Substitutions in a minibinder against ribonuclease H

The surface the binder covers on this ribonuclease H, from an unclassified Candidatus Peregrinibacteria organism, is built from loops, parts of helices and a little strand. It mixes tryptophans with polar, acidic and basic side chains, and the 63-residue binder lies against it mainly through its first two helices. Every structure and outcome here is computational: a prediction, not an assay, decides how each design fares.

Target sequence: MISMDDVIEVFTDGSSLGNPGPGGFAAILRYKGKEKIISGGEPETTNNRMEMRAVISALKAIKNKNIPVKIYSDSSLIVNTMNDGWKKKKNVDLWEDLAKAAHGLKITWHWVRGHANHPENNRVDAIAVAAAKKQKKRR

Starting binder sequence: QDIYYEFMSLFIRVLLKQGFDPDDINNLDKMFSKKLEKLGVKTEEEAKKLMSETIKKFKKEQQ

Folding the sequences together gives this model.
Amino acid sequence: MISMDDVIEVFTDGSSLGNPGPGGFAAILRYKGKEKIISGGEPETTNNRMEMRAVISALKAIKNKNIPVKIYSDSSLIVNTMNDGWKKKKNVDLWEDLAKAAHGLKITWHWVRGHANHPENNRVDAIAVAAAKKQKKRR
Amino acid sequence: QDIYYEFMSLFIRVLLKQGFDPDDINNLDKMFSKKLEKLGVKTEEEAKKLMSETIKKFKKEQQ
Repeated sequence: MISMDDVIEVFTDGSSLGNPGPGGFAAILRYKGKEKIISGGEPETTNNRMEMRAVISALKAIKNKNIPVKIYSDSSLIVNTMNDGWKKKKNVDLWEDLAKAAHGLKITWHWVRGHANHPENNRVDAIAVAAAKKQKKRR
Repeated sequence: QDIYYEFMSLFIRVLLKQGFDPDDINNLDKMFSKKLEKLGVKTEEEAKKLMSETIKKFKKEQQ
């Protein structure tokens, strides 16, 4: 049985202000009561791509591959592809990046309902939206 | 144990049976989840009505 303190919890989200349009992504990594926040953005992207970049960025930040990782994402695309083998039709470049970032990690994938009252996902969503808005500036 | 998770699971199964691809399912389930939160759906019958409305709206936005 894995204790709560011996797991890295990762909360991810991505957002775009058009599809395509300015986009942002964010991840919050939690381990033994400490947090690390990652965010970024692109001026022209999609919601699906930002959700994937959030996960990729978080996984790249994990250096100790022996610690189990729980990924929480509201992307049914990501979670079902990783858990149930859904076909990778689009964004093959990012699926390749995700595979590289995940290599050697002990990951479980947990879907959370989008737009629900989930404090951790609400917080990461707000960071992703703010990052997307920063990409929109300078019109 | 959010009953809305059961509604979401049903919706995804409906979308798979109707042949929507994974990228569209990702967008559709978020549209549906937002409607559940906004309207405060309490029954499966109400949820199924919203499922149909969500699919119809998505298809119109694709035209």

In the starting model, the binder's Y4, Y5 and M8 gather around the target's W111 and R113, while I12, L16, P22 and I25 surround the target's W86. The binder's second helix runs along a polar stretch that includes the target's N48, E51, D74 and S76. All substitutions are in the binder, and each trial is made from and compared with the reference, the best design so far.

Under S33M, K34R and E37S, the first trial, the interface is predicted to become much weaker. In the reference, these second-helix residues meet a target loop: S33 hydrogen-bonds to R113 and the G114 backbone, K34 rests against H115, and E37 forms a salt bridge with R113. The variant has no reliable pose. Losing the charge pair may matter, but the three changes cannot be separated.

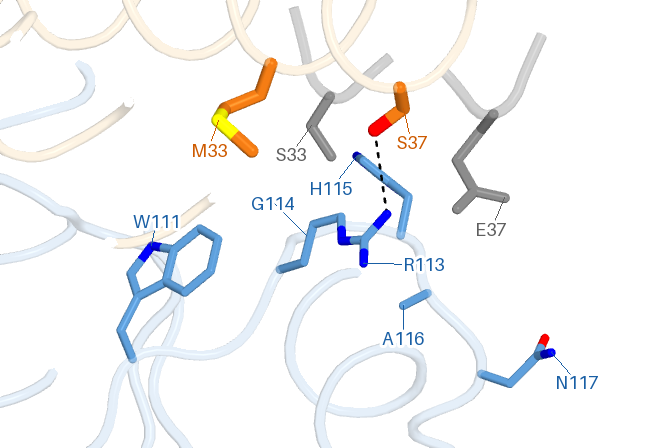
S33M and E37S beside the target's W111, R113, G114 and H115, with old side chains in gray, new ones in orange and target residues in blue. Only one of the repeated predictions is pictured each time, with dashes for its possible hydrogen bonds; the text goes by what most predictions agree on, which may be fewer bonds.

Once D23E is in the sequence, predicted affinity is lower. D23, early in the second helix, hydrogen-bonds to the target's N48 and lies against L77 and K90. Glutamate keeps that packing but bonds to the K90 backbone instead of N48. The binder's D21 gains a salt bridge with the target's K89, while S33 loses its hydrogen bond to the target's R113. The charge is unchanged, so the extra length probably fits less well.

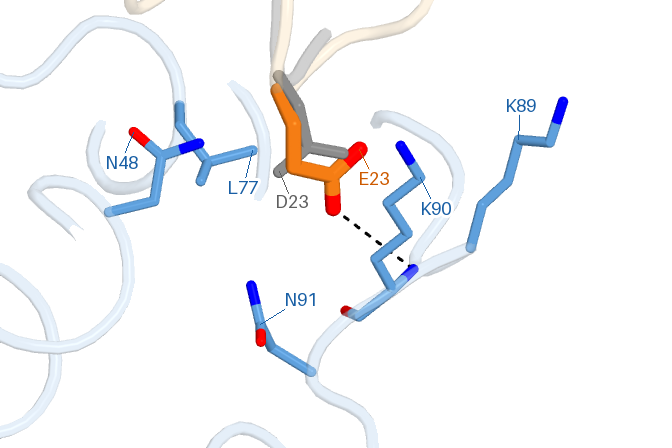
D23E with the target's N48, L77, K89, K90 and N91.

For Y5L, P22K and N27F, the computed change in binding is a large decrease. Y5, in the first helix, lies against the target's W111 and R113 and bonds to the R113 backbone. In the second helix, P22 sits on the target's W86, and N27 only grazes the target's N19, N47 and N48. The variant cannot be placed with confidence. Giving up ring contacts at both tryptophans is a plausible cause.

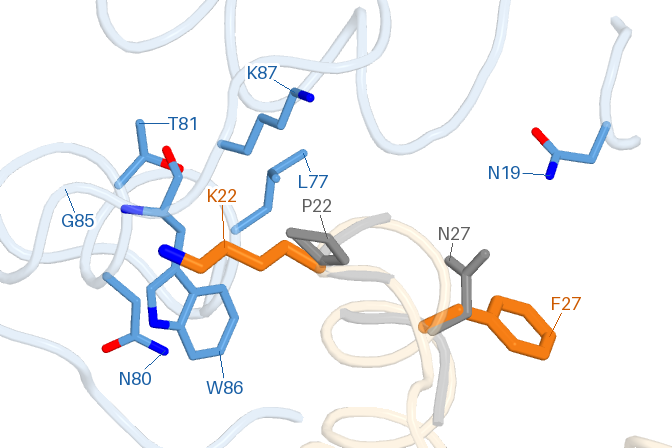
P22K and N27F, laid onto the earlier design's pose, near the target's N19, L77 and W86.

The variant with Y4F, D23L and I25F is expected to bind far less avidly than the reference. It removes the hydroxyl from Y4, which rests on the target's R113, puts a hydrocarbon where D23 bonds to the target's N48, and enlarges I25 against the target's W86. No dependable pose emerges, so lost polarity and crowding both remain possible explanations.

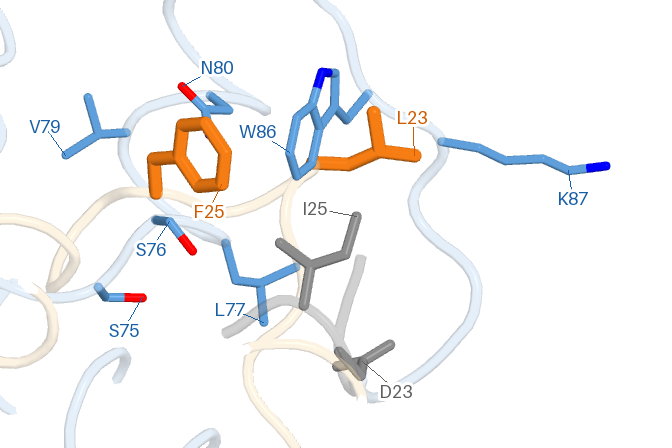
D23L and I25F, laid onto the earlier design's pose, with the target's S76, L77, N80 and W86.

Under Y5Q and I25T, the modelled interface becomes much weaker. Y5 offers an aromatic face to the target's W111 and R113, and I25 offers hydrocarbon to the target's W86. Both replacements are smaller and more polar, and may cover the tryptophans poorly, although the model is too uncertain to show their contacts.

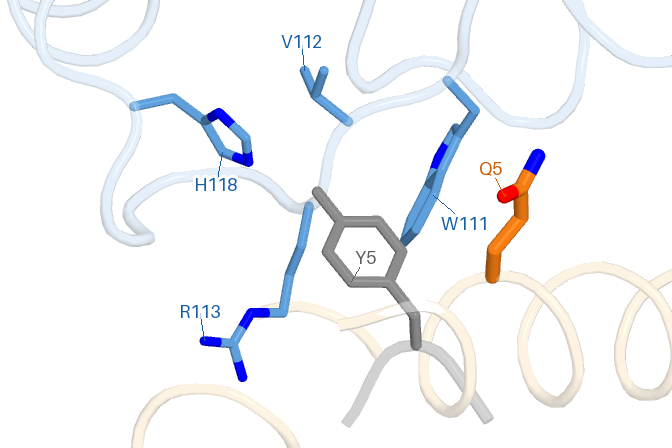
Y5Q beside the target's W111, V112, R113 and H118.

With L16M, D21K and I25V in the sequence, affinity is predicted to be far lower. L16, in the first helix, and I25 both touch the target's W86, while D21, in the connecting loop, lies against the target's K89. The binder's placement becomes uncertain. A lysine facing another lysine could be repelled, and valine offers less surface than isoleucine, but neither effect is tested alone.

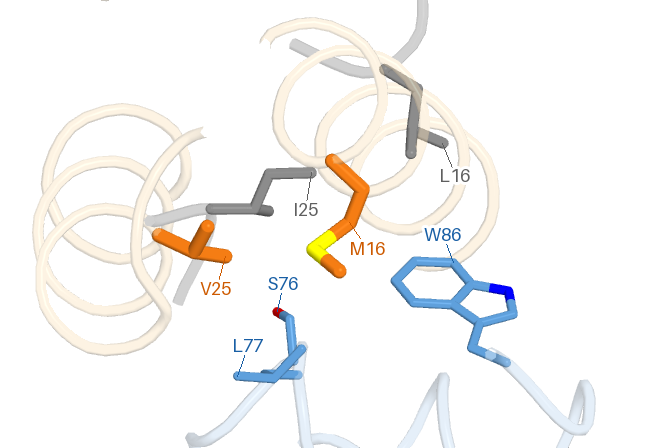
I25V and L16M with the target's S76, L77 and W86.

For M8R, the computed change in binding is a large increase. M8, in the first helix, lies against the target's W111 and R113, and arginine keeps only the W111 contact. The binder's Y4 now reaches that tryptophan too, and D21 forms a salt bridge with the target's K89, although S33 loses its hydrogen bond to the target's R113. Arginine may suit the site because its flat, positive end can pair with an aromatic ring and still donate hydrogen bonds. This design becomes the reference.

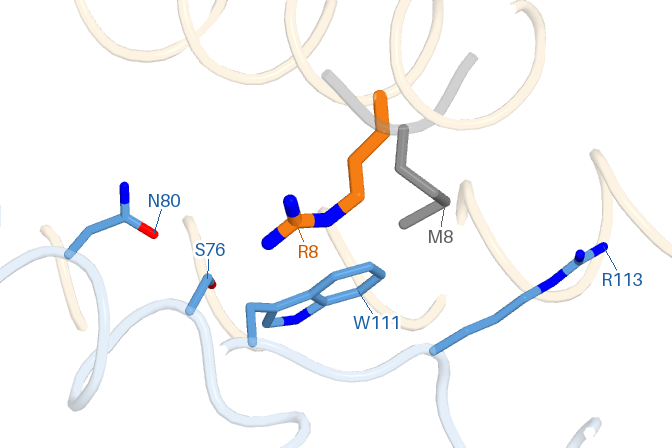
M8R with the target's S76, N80, W111 and R113.

The variant with Y4W and D23I is expected to bind much less avidly than this reference. Y4 now rests on the target's W111 and R113, and D23 lies against the target's L77 and K90, bonding to N91 and making a backbone hydrogen bond with N48. No trustworthy pose remains. Isoleucine has no side-chain hydrogen bonding to offer and tryptophan needs more room, so either could be responsible.

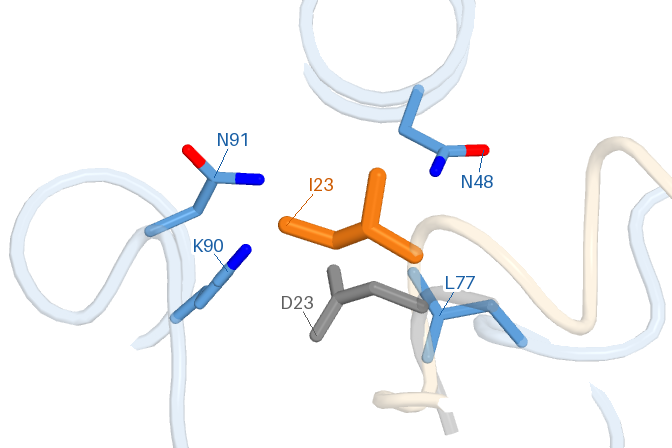
D23I among the target's N48, L77, K90 and N91.

Under K30H and V41I, the predicted interface is neither stronger nor weaker. K30, in the second helix, forms salt bridges with the target's E51 and D74, whereas histidine hydrogen-bonds to E51 and rests on D74. Loop position 41 has no lasting target contact in either form. Elsewhere, the binder's R8 gains hydrogen bonds to the target's S76 and N80, while D21 loses its salt bridge. The exchanges seem to balance, and the reference stays.

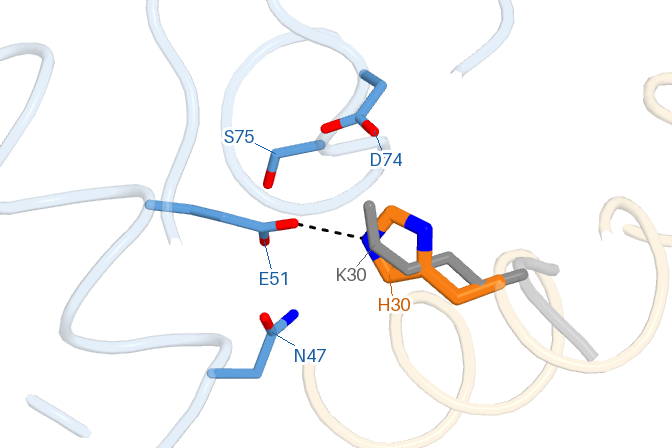
K30H with the target's N47, E51, D74 and S75.

Once R8Y is in the sequence, predicted affinity is far lower. R8 lies against the target's W111, but with tyrosine the model finds no convincing pose. This substitution is made alone, and it suggests that a rigid, neutral ring cannot stand in for a flexible, charged chain here.

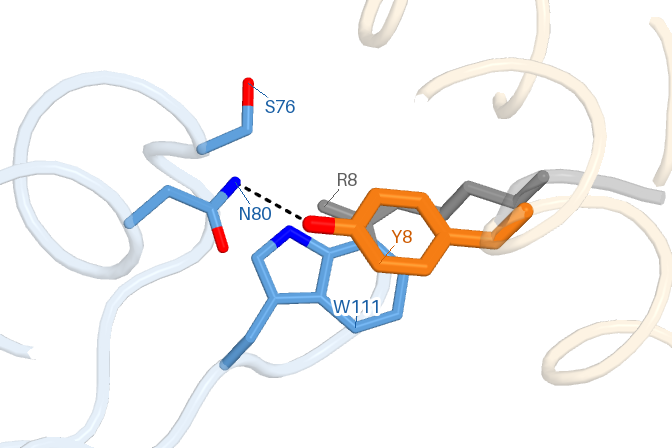
R8Y with the target's S76, N80 and W111.

For Q1M, R8Y and D29I, the computed change in binding is a large decrease. Q1, at the binder's tip, has no stable target contact, R8 meets the target's W111, and D29, in the second helix, hydrogen-bonds to the target's S76. The pose is again unresolved. R8Y alone has a similar effect, so little can be inferred about the other two.

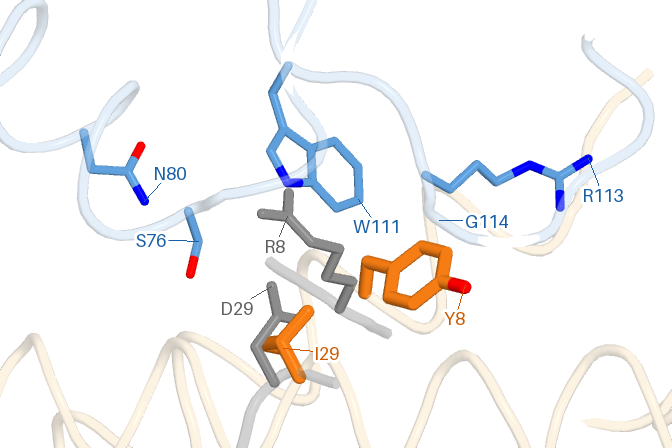
R8Y and D29I near the target's S76, N80, W111 and R113.

The variant with E6F and K30H is predicted to bind more avidly than the reference, and it takes that role. H30 again trades salt bridges for a hydrogen bond to the target's E51 and packing on D74. The binder's N26 gains a bond to the target's L77 backbone, while Y4 leaves the target's W111. K30H made little difference alongside V41I, which hints at a part for E6F. However, position 6, in the first helix, has no steady contact before or after, so the contacts leave the gain unexplained.

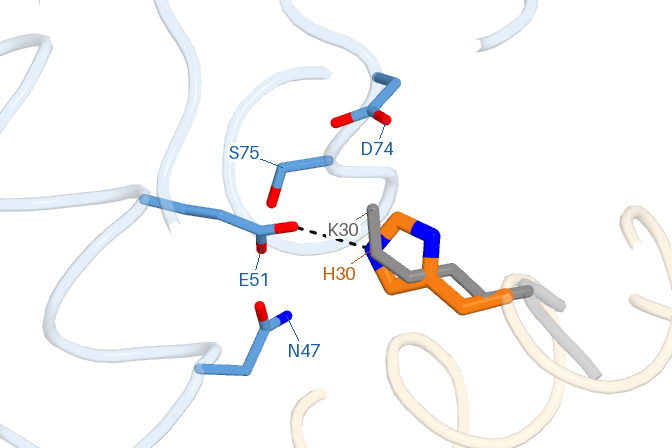
K30H beside the target's N47, E51, D74 and S75.

Under Y4S, the modelled interface becomes weaker. Y4 lies against the target's R113, and serine keeps no regular contact. The binder's R8 finds the target's D74 and the V112 backbone, but E37 loses its salt bridge to the target's R113, and D23 and N26 each give up hydrogen bonding. The tyrosine ring may help hold that arginine in place for its other partners.

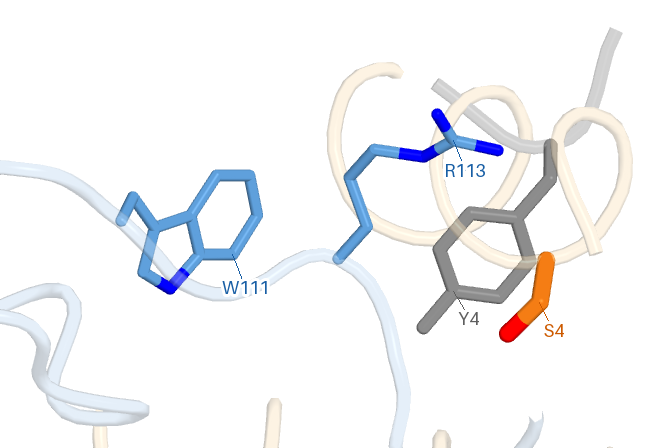
Y4S with the target's W111 and R113.

With S33M alone in the sequence, predicted affinity is essentially unchanged. In this reference S33 has no persistent target contact, while methionine reaches the target's W111 and R113. The binder's R8 gains hydrogen bonds to the target's S76 and N80, and N26 loses one to S76. The added packing brings no clear benefit, and the reference stays.

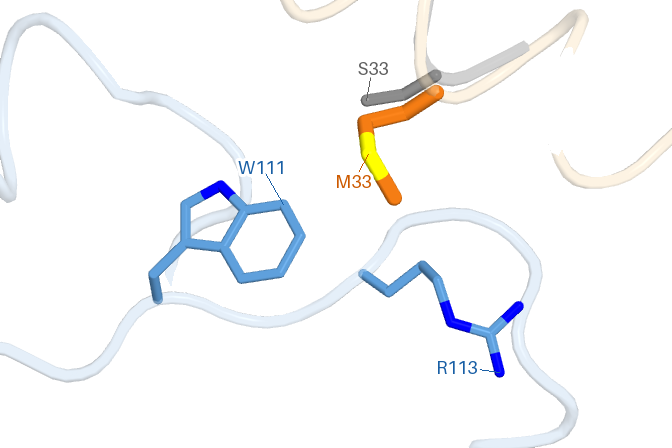
S33M beside the target's W111 and R113.

For N27Q, D29I and S33M, the computed change in binding is an increase. Q27 stays at the margin, brushing the target's N19. I29 gives up the aspartate's hydrogen bond to the target's S76 and only skims it, while M33 again covers the target's W111 and R113. The binder's R8 bonds to the target's S76 and N80, and Y5 to the W111 backbone, although D23 loses its bond to the target's N91. Since S33M alone is neutral, the gain seems to need at least one companion substitution. All three carry forward in the new reference.

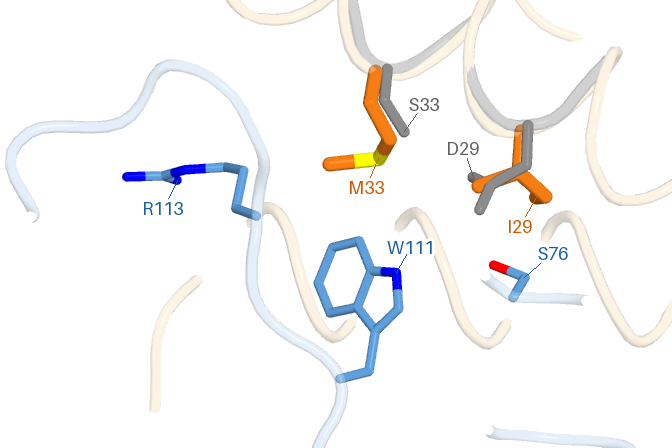
S33M and D29I with the target's S76, W111 and R113.

The variant with Y4K and N26L is expected to bind far less avidly than the reference. N26, in the second helix, hydrogen-bonds to the target's N48 and E51 and to the backbone of S76 and L77, which a leucine side chain cannot do. Lysine at position 4 replaces a ring with a positive charge beside the target's R113. The pose is too uncertain to apportion the loss.

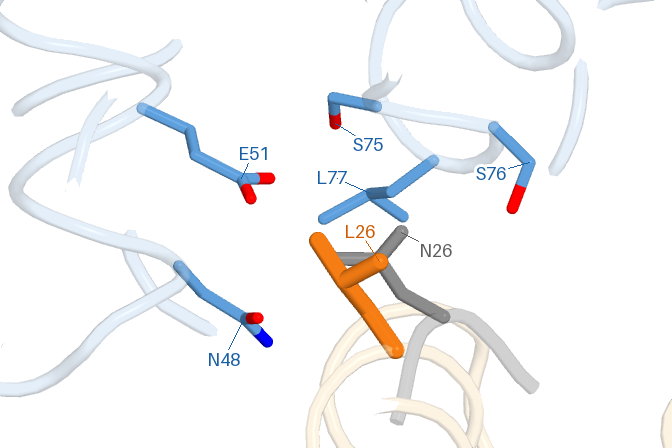
N26L among the target's N48, E51, S75, S76 and L77.

Under R8Y, now in this later reference, the interface is predicted to become much weaker. R8 rests on the target's W111 and hydrogen-bonds to S76 and N80. Tyrosine keeps the W111 packing and the N80 bond, but merely leans on S76, which bonds to the binder's N26 instead. These modest shifts do not fully explain so large a loss, and arginine's charge or flexibility may also count.

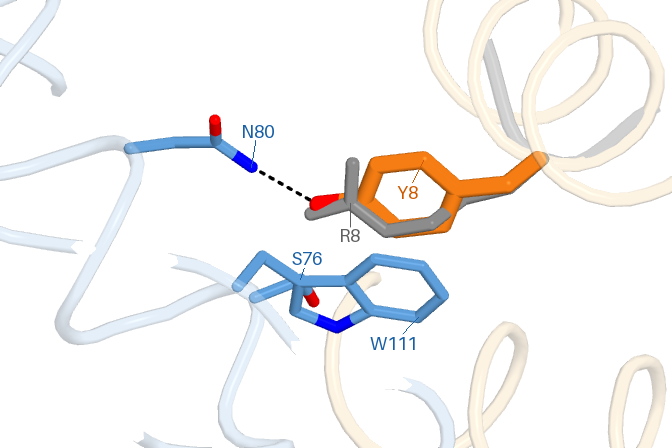
R8Y beside the target's S76, N80 and W111.

Once Y4N, D21Y and D23E are in the sequence, predicted affinity is far lower. N4 hardly reaches the target's R113, where tyrosine packed. Y21 lies against the target's K89 and K90 but loses the salt bridge to K89. E23 touches the target's N48, L77 and K90 without the backbone hydrogen bond to N48. This agrees with the earlier losses from Y4S and D23E, though each share is unknown.

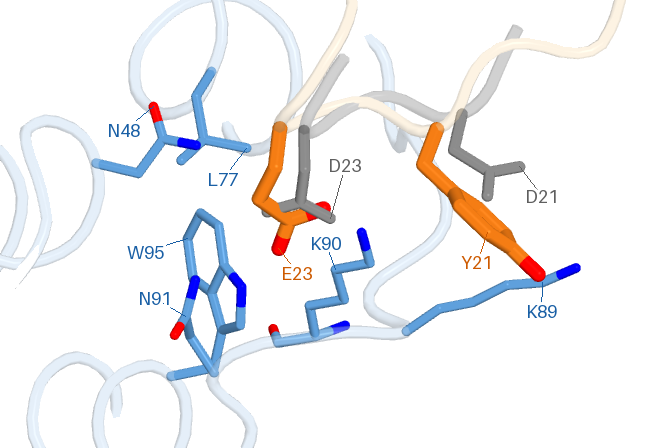
D23E and D21Y with the target's N48, L77, K89, K90 and N91.

The best design overall carries E6F, M8R, N27Q, D29I, K30H and S33M. It is predicted to bind far better than the start, and its interface is modelled with confidence.

Final binder sequence: QDIYYFFRSLFIRVLLKQGFDPDDINQLIHMFMKKLEKLGVKTEEEAKKLMSETIKKFKKEQQ

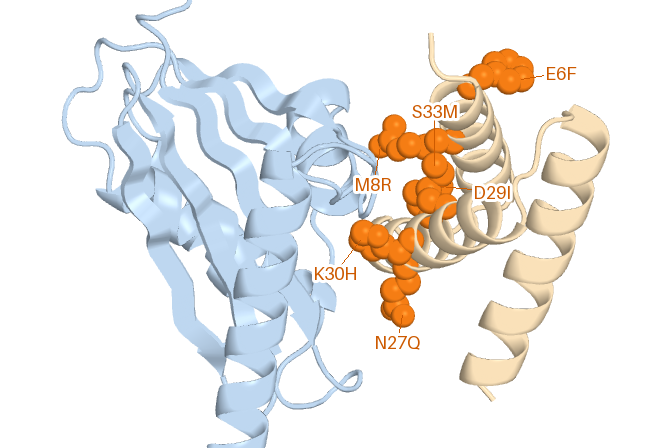
The whole final complex, with the target in pale blue, the binder in pale orange and side chains that differ from the start as orange spheres.

Around the target's W111 and R113, the predictions favor arginine at binder position 8, where it can lie on the tryptophan and bond to the target's S76 and N80. It is the only substitution that improves predicted binding by itself. They also favor tyrosine at position 4 against the target's R113, which forms salt bridges with the binder's D2 and E37. The binder's Y5 and M33 add packing on W111, though methionine alone is neutral.

At the target's W86, the best model keeps nonpolar cover from the binder's I12, P22 and I25, with an acid at position 21 for the target's K89. Along the polar stretch it keeps short hydrogen-bonding side chains, D23 and N26, while either lysine or histidine at position 30 can meet the target's E51 and D74. The evidence for keeping positions 5, 21, 22, 25, 26 and 37 comes only from combined substitutions, and position 12 is untested. The predictions argue most directly against tyrosine at position 8, a small side chain at 4 and a longer acid at 23, and more tentatively against hydrophobic replacements at 23 and 26.